The starting design is an antibody Fv set against a winged helix-turn-helix domain-containing protein from Betaproteobacteria. Loops from its heavy chain (HC) and light chain (LC) lie along the target's strands, touching both side chains and exposed backbone, while HC CDR3 also reaches the helices.

Target: MNRDAQLAAIMKAIPGNESVAQRARLVTALQKLGPITTLEARRHLDVLMPAARIHELRHGQGMNILTHRLLRETEAGNLHSVGVYALHPGKWRGA

Starting design: VH: QVQLLESGGKLVKPGGSLRLSCAASGFTFRHYQMIWIRQAPGKGLEWISYIFPSRGSTIYADSLMGRFTISRDNAKNSLYLQMNSLRTEDTAVYYCARKYVGDSPSESSDRYSYHWGQGTLVTVSS VL: DIVMTQSPLSLPVTPGEPASISCRSSQSPLDSNLDPTLEWYLQKPGQSPQLLIYLISIRASGVPDRFSGSGSGTDFTLKISRVEAEDAGVYYCMQQNLRGLTFGGGTKVEIK

Folding the sequences together gives this model.
Amino acid sequence: MNRDAQLAAIMKAIPGNESVAQRARLVTALQKLGPITTLEARRHLDVLMPAARIHELRHGQGMNILTHRLLRETEAGNLHSVGVYALHPGKWRGA
Amino acid sequence: QVQLLESGGKLVKPGGSLRLSCAASGFTFRHYQMIWIRQAPGKGLEWISYIFPSRGSTIYADSLMGRFTISRDNAKNSLYLQMNSLRTEDTAVYYCARKYVGDSPSESSDRYSYHWGQGTLVTVSS
Amino acid sequence: DIVMTQSPLSLPVTPGEPASISCRSSQSPLDSNLDPTLEWYLQKPGQSPQLLIYLISIRASGVPDRFSGSGSGTDFTLKISRVEAEDAGVYYCMQQNLRGLTFGGGTKVEIK
Repeated sequence: MNRDAQLAAIMKAIPGNESVAQRARLVTALQKLGPITTLEARRHLDVLMPAARIHELRHGQGMNILTHRLLRETEAGNLHSVGVYALHPGKWRGA
Repeated sequence: QVQLLESGGKLVKPGGSLRLSCAASGFTFRHYQMIWIRQAPGKGLEWISYIFPSRGSTIYADSLMGRFTISRDNAKNSLYLQMNSLRTEDTAVYYCARKYVGDSPSESSDRYSYHWGQGTLVTVSS
Repeated sequence: DIVMTQSPLSLPVTPGEPASISCRSSQSPLDSNLDPTLEWYLQKPGQSPQLLIYLISIRASGVPDRFSGSGSGTDFTLKISRVEAEDAGVYYCMQQNLRGLTFGGGTKVEIK
């Protein structure tokens, strides 16, 4: 199953607009697919404000989710930075 | 299968010039950032330059003082390094590497890290 | 100008024992909301470098689970829980940012 189909399966299995559903989709994706871009979270997991949901997962559930920066090239050929969320071992240690 | 094959390394006298090539196959070359790295004998790894696929945005290590030029030909799936005013300290194995920078969510290989070639030896000696 | 400092420079290890390699960056992250991208490579004698860990702690495909990476801020660690003879070689950390790539000086792991 390709990545697009795996993301779609998560959306189908955990539908809804509530923050609890959005967090569950993010956790499932991070655990099953590994690192997730902010674009994937918004476009394929229907999480409009990924940073807010990640903040809640870090502070409410102690999940050690790091935000990395990747350079990407748009279709027009312009460079931009894309956020990437990755689940790492241990507990969140943010203040 | 991803393959990167460097070539063009040889013995060159100080002050000379040399062009290295990196032939790519097994992936969609025009979606990848390409880089050159070198390793002098018995020494560590040193980054030289990288180039992005569409507009050819490039960045060089400051230590090269404008002597090297990175370029690519997306139609030929090839990366190049033009080296001028060569010095004995440029003696090294030169590696090319790639990293995905496209926007497809379903690109399945090496989305987050570099894949390296096998290297080509450049010797600068009188 | 980022400097990546690895320690130790040489690490003799008895097979079956753990090993730990440290990498420190001279520069804090450019954005306090962002964590650095850090990779670990192994270069075996006569070979090109091979990726072990990317994004601080994610193992590359085919890398045994005895390898683990951790760290945050400017301090990073590669651990090998039980060293095997095939793990001998030079280990490098590497950090990428918008201005380029920087490698650590290397740590030579030797089997005693």

Every structure here is computed, and each substitution's effect is inferred from predictions rather than measured. Numbering runs sequentially along each chain. Binder residues carry HC or LC, and unmarked residues are the target's. Each variant is made from the best design so far, the template.

Is binding impaired by I to T at LC position 56 with I to E at LC position 58, where the isoleucines touch H68 and H88 respectively? No, predicted binding is preserved, and the template stays. The pose shifts: LC E58 hydrogen-bonds to both histidines, but LC T56 loses steady contact and LC S57 loses its bond to H88. Gains and losses may cancel.

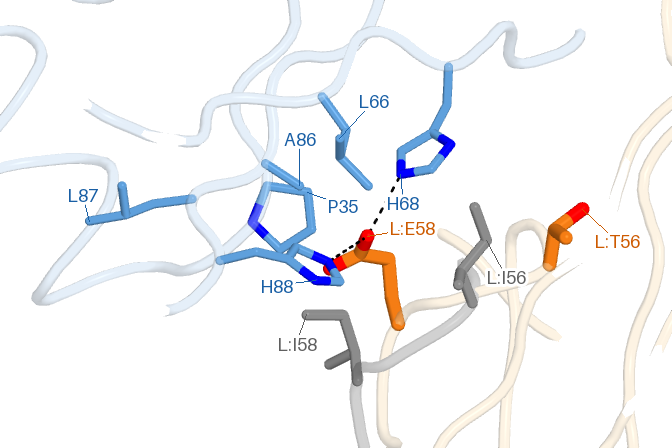
LC I56 to T and I58 to E near H68 and H88, with old side chains gray, new ones orange and target residues blue. Throughout, dashed lines are the polar contacts of just the one model drawn; only those that persist from model to model count as bonds in the text.

True or false: S to R at HC position 54, which has a backbone hydrogen bond to E73, makes a weaker binder? False; modelled binding barely shifts. The arginine keeps that bond and adds a salt bridge to E75, perhaps too exposed to water to earn much.

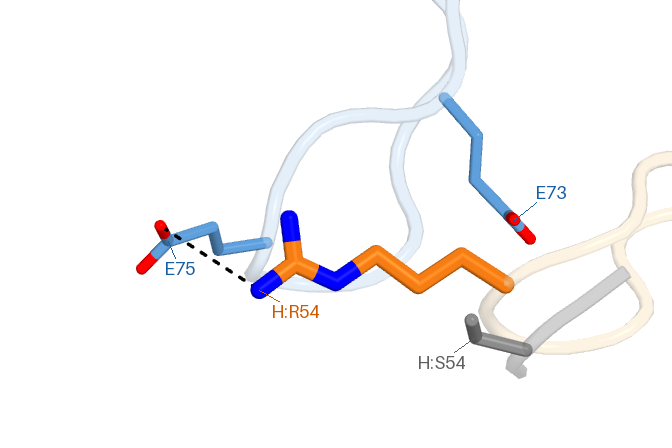
HC S54 to R beside E73 and E75.

Does D to E at HC position 103, which only grazes R72, bring stronger binding? No, predicted binding matches the template's. The longer side chain forms a salt bridge with R72 but also meets E40, whose like charge may offset the gain.

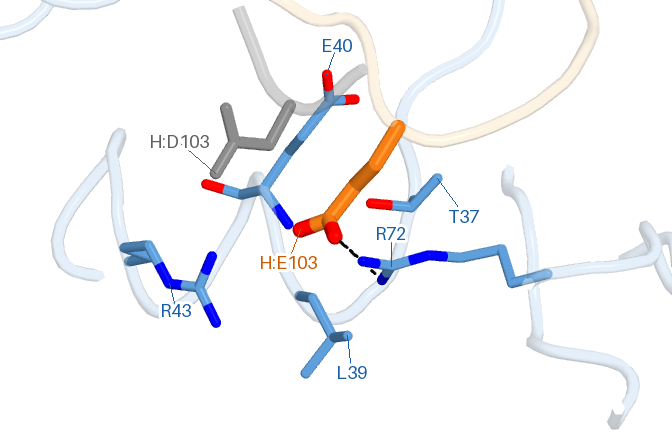
HC D103 to E near E40 and R72.

Does binding suffer from P to H at HC position 53, at the fringe of E73, plus S to R at HC position 54, backbone-bonded to that residue? No, it is predicted to hold. The histidine hardly reaches E73 either, and the E75 salt bridge returns without evident benefit.

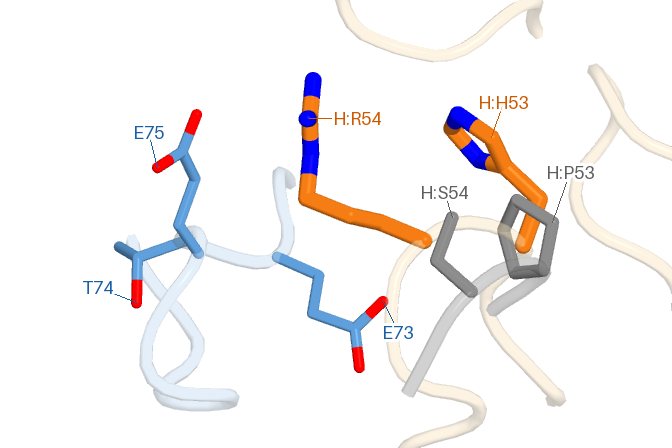
HC P53 to H and S54 to R beside E73 and E75.

HC R55 rests against G77, and LC L55 against P35 and H68. True or false: R to Y at HC position 55 with L to G at LC position 55 weakens binding? True, it is predicted to be far weaker. No reliable pose emerges, so contacts cannot explain why. Glycine may leave a hollow, or tyrosine may fit poorly.

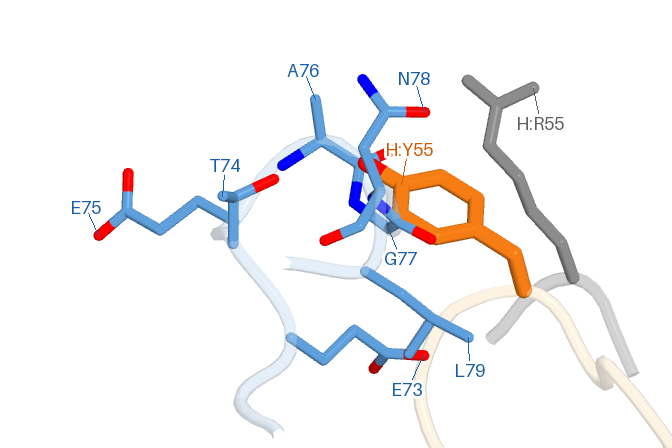
HC R55 to Y near G77, overlaid on the template's pose.

HC Y112 touches P35, L70 and V84 and hydrogen-bonds to the P35 backbone. Does Y to S at HC position 112 strengthen binding? No, computed binding weakens. Serine makes no lasting contact, which suggests that this hydrophobic patch needs the ring's reach and bulk.

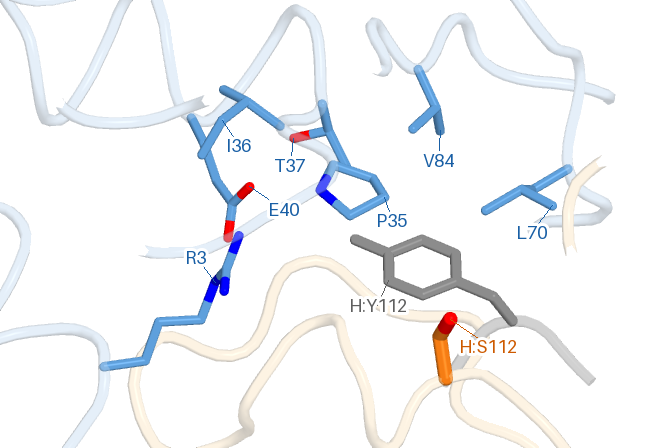
HC Y112 to S near P35, L70 and V84.

Is binding impaired by I to F at LC position 58, which leans on H88? Not at all; predicted binding is enhanced, and this variant becomes the template. The ring spans P35, A86 and H88, while HC P105 and HC R111 gain contacts with R3 and T37 respectively. Glutamate reached the same patch in an earlier paired substitution without a net gain, so a broad nonpolar face is probably what helps.

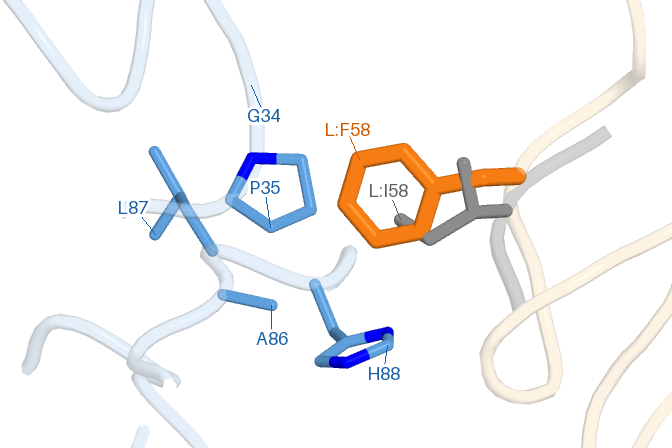
LC I58 to F beside P35, A86 and H88.

HC P105 touches R3, while LC D35 touches L66 and bonds backbone to backbone with T67. True or false: P to Y at HC position 105 with D to L at LC position 35 makes a weaker binder? True, modelled binding drops. The tyrosine finds no steady partner, the leucine leaves T67 for R69 and L71, and a salt bridge between HC D103 and R72 disappears. Either substitution could be responsible.

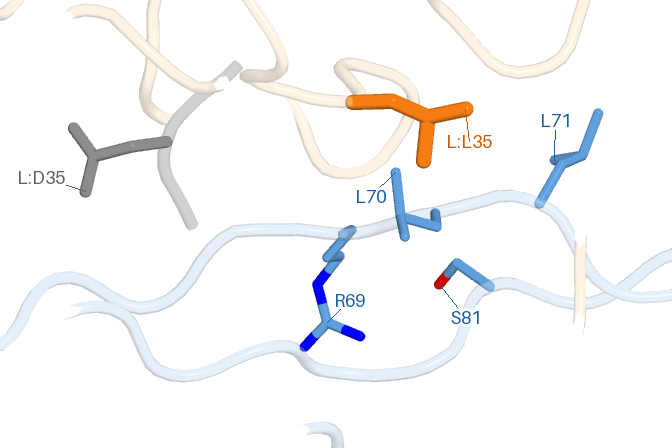
LC D35 to L near R69 and L71.

Does P to K at HC position 53, in glancing contact with E73, tighten binding? No, the prediction is level with the template. Lysine lies against E73 and gains a backbone hydrogen bond to it, but HC R55 loses its own, in what looks like an even trade.

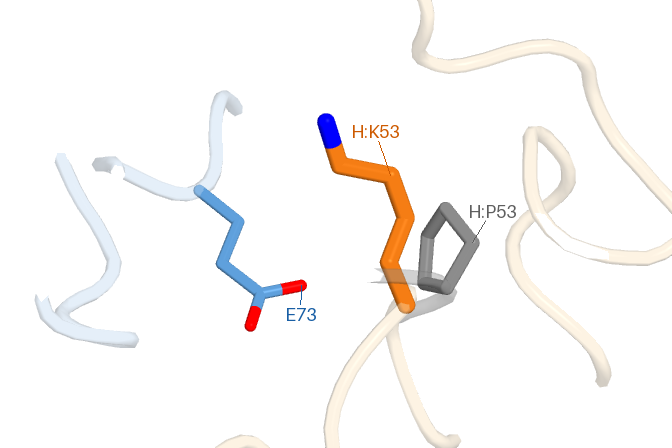
HC P53 to K beside E73.

Is binding harmed by D to V at LC position 35, paired with the T67 backbone, together with S to E at LC position 57, hydrogen-bonded to H88? Yes, the predicted loss is large. Yet both bonds survive and the new residues add contacts with H68 and P89, so the contacts offer no clear explanation, and neither substitution can be singled out.

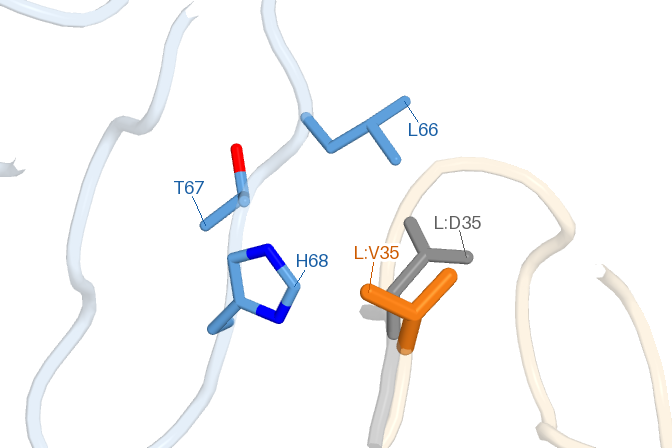
LC D35 to V along L66, T67 and H68.

True or false: L to Y at LC position 55, which sits against P35 and H68, weakens binding? False; computed binding hardly moves. Tyrosine extends to V84, but HC Y112 lets go of L70 and HC D103 loses its salt bridge to R72. The extra bulk seems only to redistribute contacts.

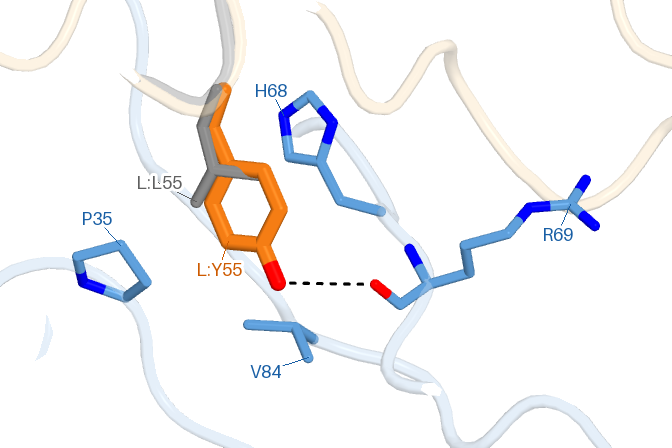
LC L55 to Y near P35, H68 and V84.

HC S57 hydrogen-bonds to E73 and G77 and touches L79, while LC L34 lies against T67 and R69. Does S to A at HC position 57 with L to F at LC position 34 bring stronger binding? Yes, stronger binding is predicted, and both substitutions join the template. Alanine gives up the hydroxyl's bonds but keeps the backbone bond to E73 and the L79 contact. Phenylalanine covers H68, R69 and S81, and nearby LC D35 and LC T37 gain hydrogen bonds to the target's backbone. The ring may seat its loop better, though the credit cannot be divided.

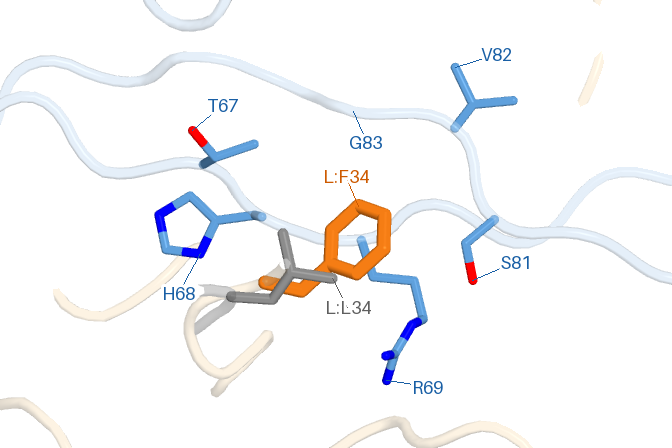
LC L34 to F beside H68, R69 and S81.

Is binding impaired by D to S at LC position 35, whose side chain and backbone now both bond to T67? No, it is preserved in the model. Serine keeps the backbone pairing and adds a backbone bond to H68, although LC F34 slips off H68 and S81. The negative charge appears dispensable.

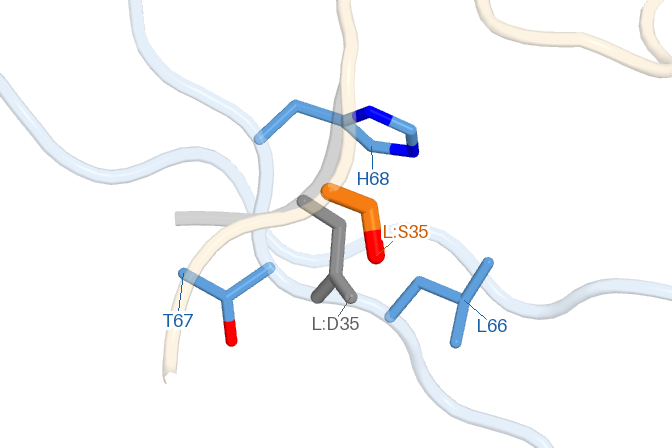
LC D35 to S along L66, T67 and H68.

True or false: S to Y at HC position 108, which just brushes R3 and L33, makes a weaker binder? False; expected binding is about the same. Tyrosine meets R3 and hydrogen-bonds to the P35 backbone, contacts that may be too peripheral to matter.

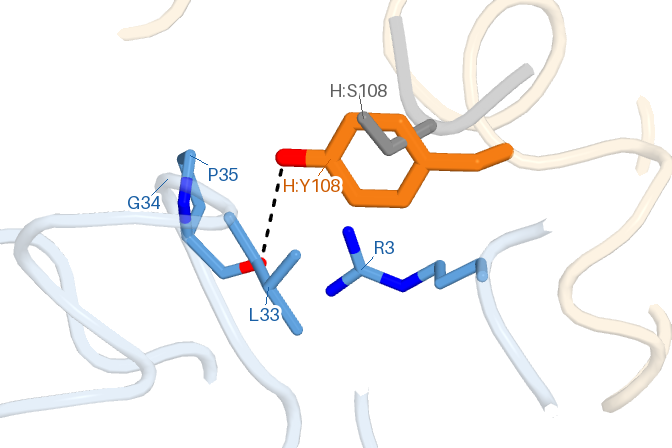
HC S108 to Y near R3, L33 and P35.

HC Y50 skims L71 and L79, and HC S54 has its backbone bond to E73. Does Y to L at HC position 50 with S to I at HC position 54 improve binding? No, predicted binding matches the template's. Leucine has no stable contact, while isoleucine keeps the bond and touches E73 and E75. As with arginine, the backbone seems to do the work at HC position 54.

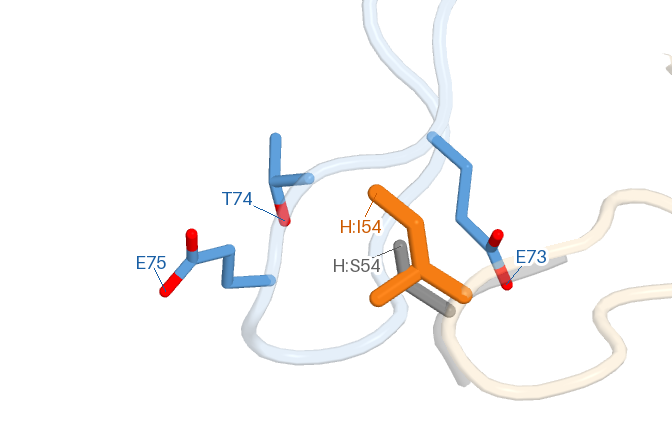
HC S54 to I beside E73 and E75.

HC R111 forms a salt bridge with E40 and touches T37 and L70, though it sits near the like-charged R3; LC L98 touches R69. Does binding suffer from R to I at HC position 111 with L to M at LC position 98? Yes, modelled binding is impaired. Isoleucine touches only P35, methionine moves to L71 and S81, and LC F34 loses contacts. Losing the E40 bridge is a plausible cause, but it is not tested alone.

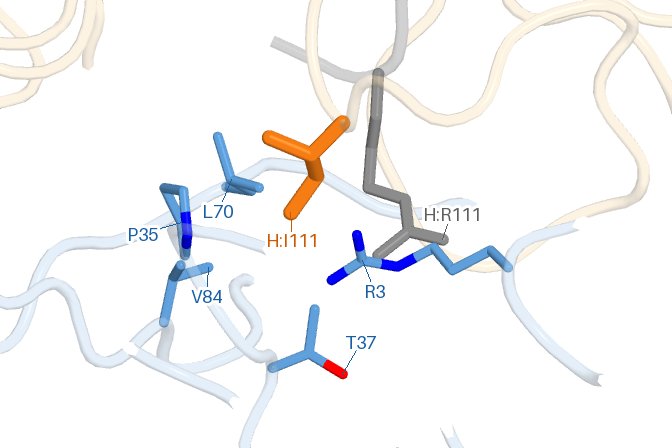
HC R111 to I near R3, P35, T37 and L70.

The best design overall carries I to F at LC position 58, L to F at LC position 34 and S to A at HC position 57. It is predicted to bind far better than the start, with a confidently modelled interface.

Final design: VH: QVQLLESGGKLVKPGGSLRLSCAASGFTFRHYQMIWIRQAPGKGLEWISYIFPSRGATIYADSLMGRFTISRDNAKNSLYLQMNSLRTEDTAVYYCARKYVGDSPSESSDRYSYHWGQGTLVTVSS VL: DIVMTQSPLSLPVTPGEPASISCRSSQSPLDSNFDPTLEWYLQKPGQSPQLLIYLISFRASGVPDRFSGSGSGTDFTLKISRVEAEDAGVYYCMQQNLRGLTFGGGTKVEIK

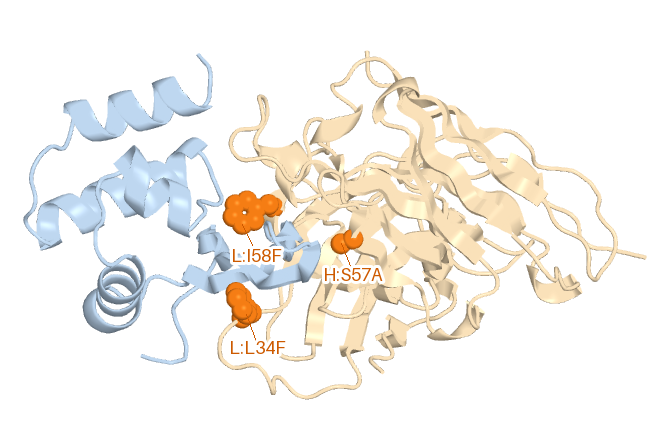
The final complex, with the target pale blue, the binder pale orange and the substituted side chains as orange spheres.

So what does this target want? The predictions favor aromatic faces laid over its strands and neighboring loops. The clearest case is phenylalanine at LC position 58, across P35, A86 and H88. Phenylalanine at LC position 34, over H68, R69 and S81, is favored in company with a small alanine at HC position 57. The predictions also favor keeping tyrosine at HC position 112 beside P35 and, less certainly, arginine at HC position 111 for E40 and a sizeable side chain at LC position 55. Backbone hydrogen bonds hold LC CDR1 along T67 to R69 and HC CDR2 against E73, with small polar aspartate or serine both suiting LC position 35.

The substitution most clearly to avoid is shrinking HC Y112 to serine. Hydrophobic residues at LC position 35, glycine at LC position 55 and isoleucine at HC position 111 are suspect too, as are the substitutions paired with them. Extra contacts from HC positions 53, 54, 103 and 108, salt bridges included, are tolerated but bring no predicted gain.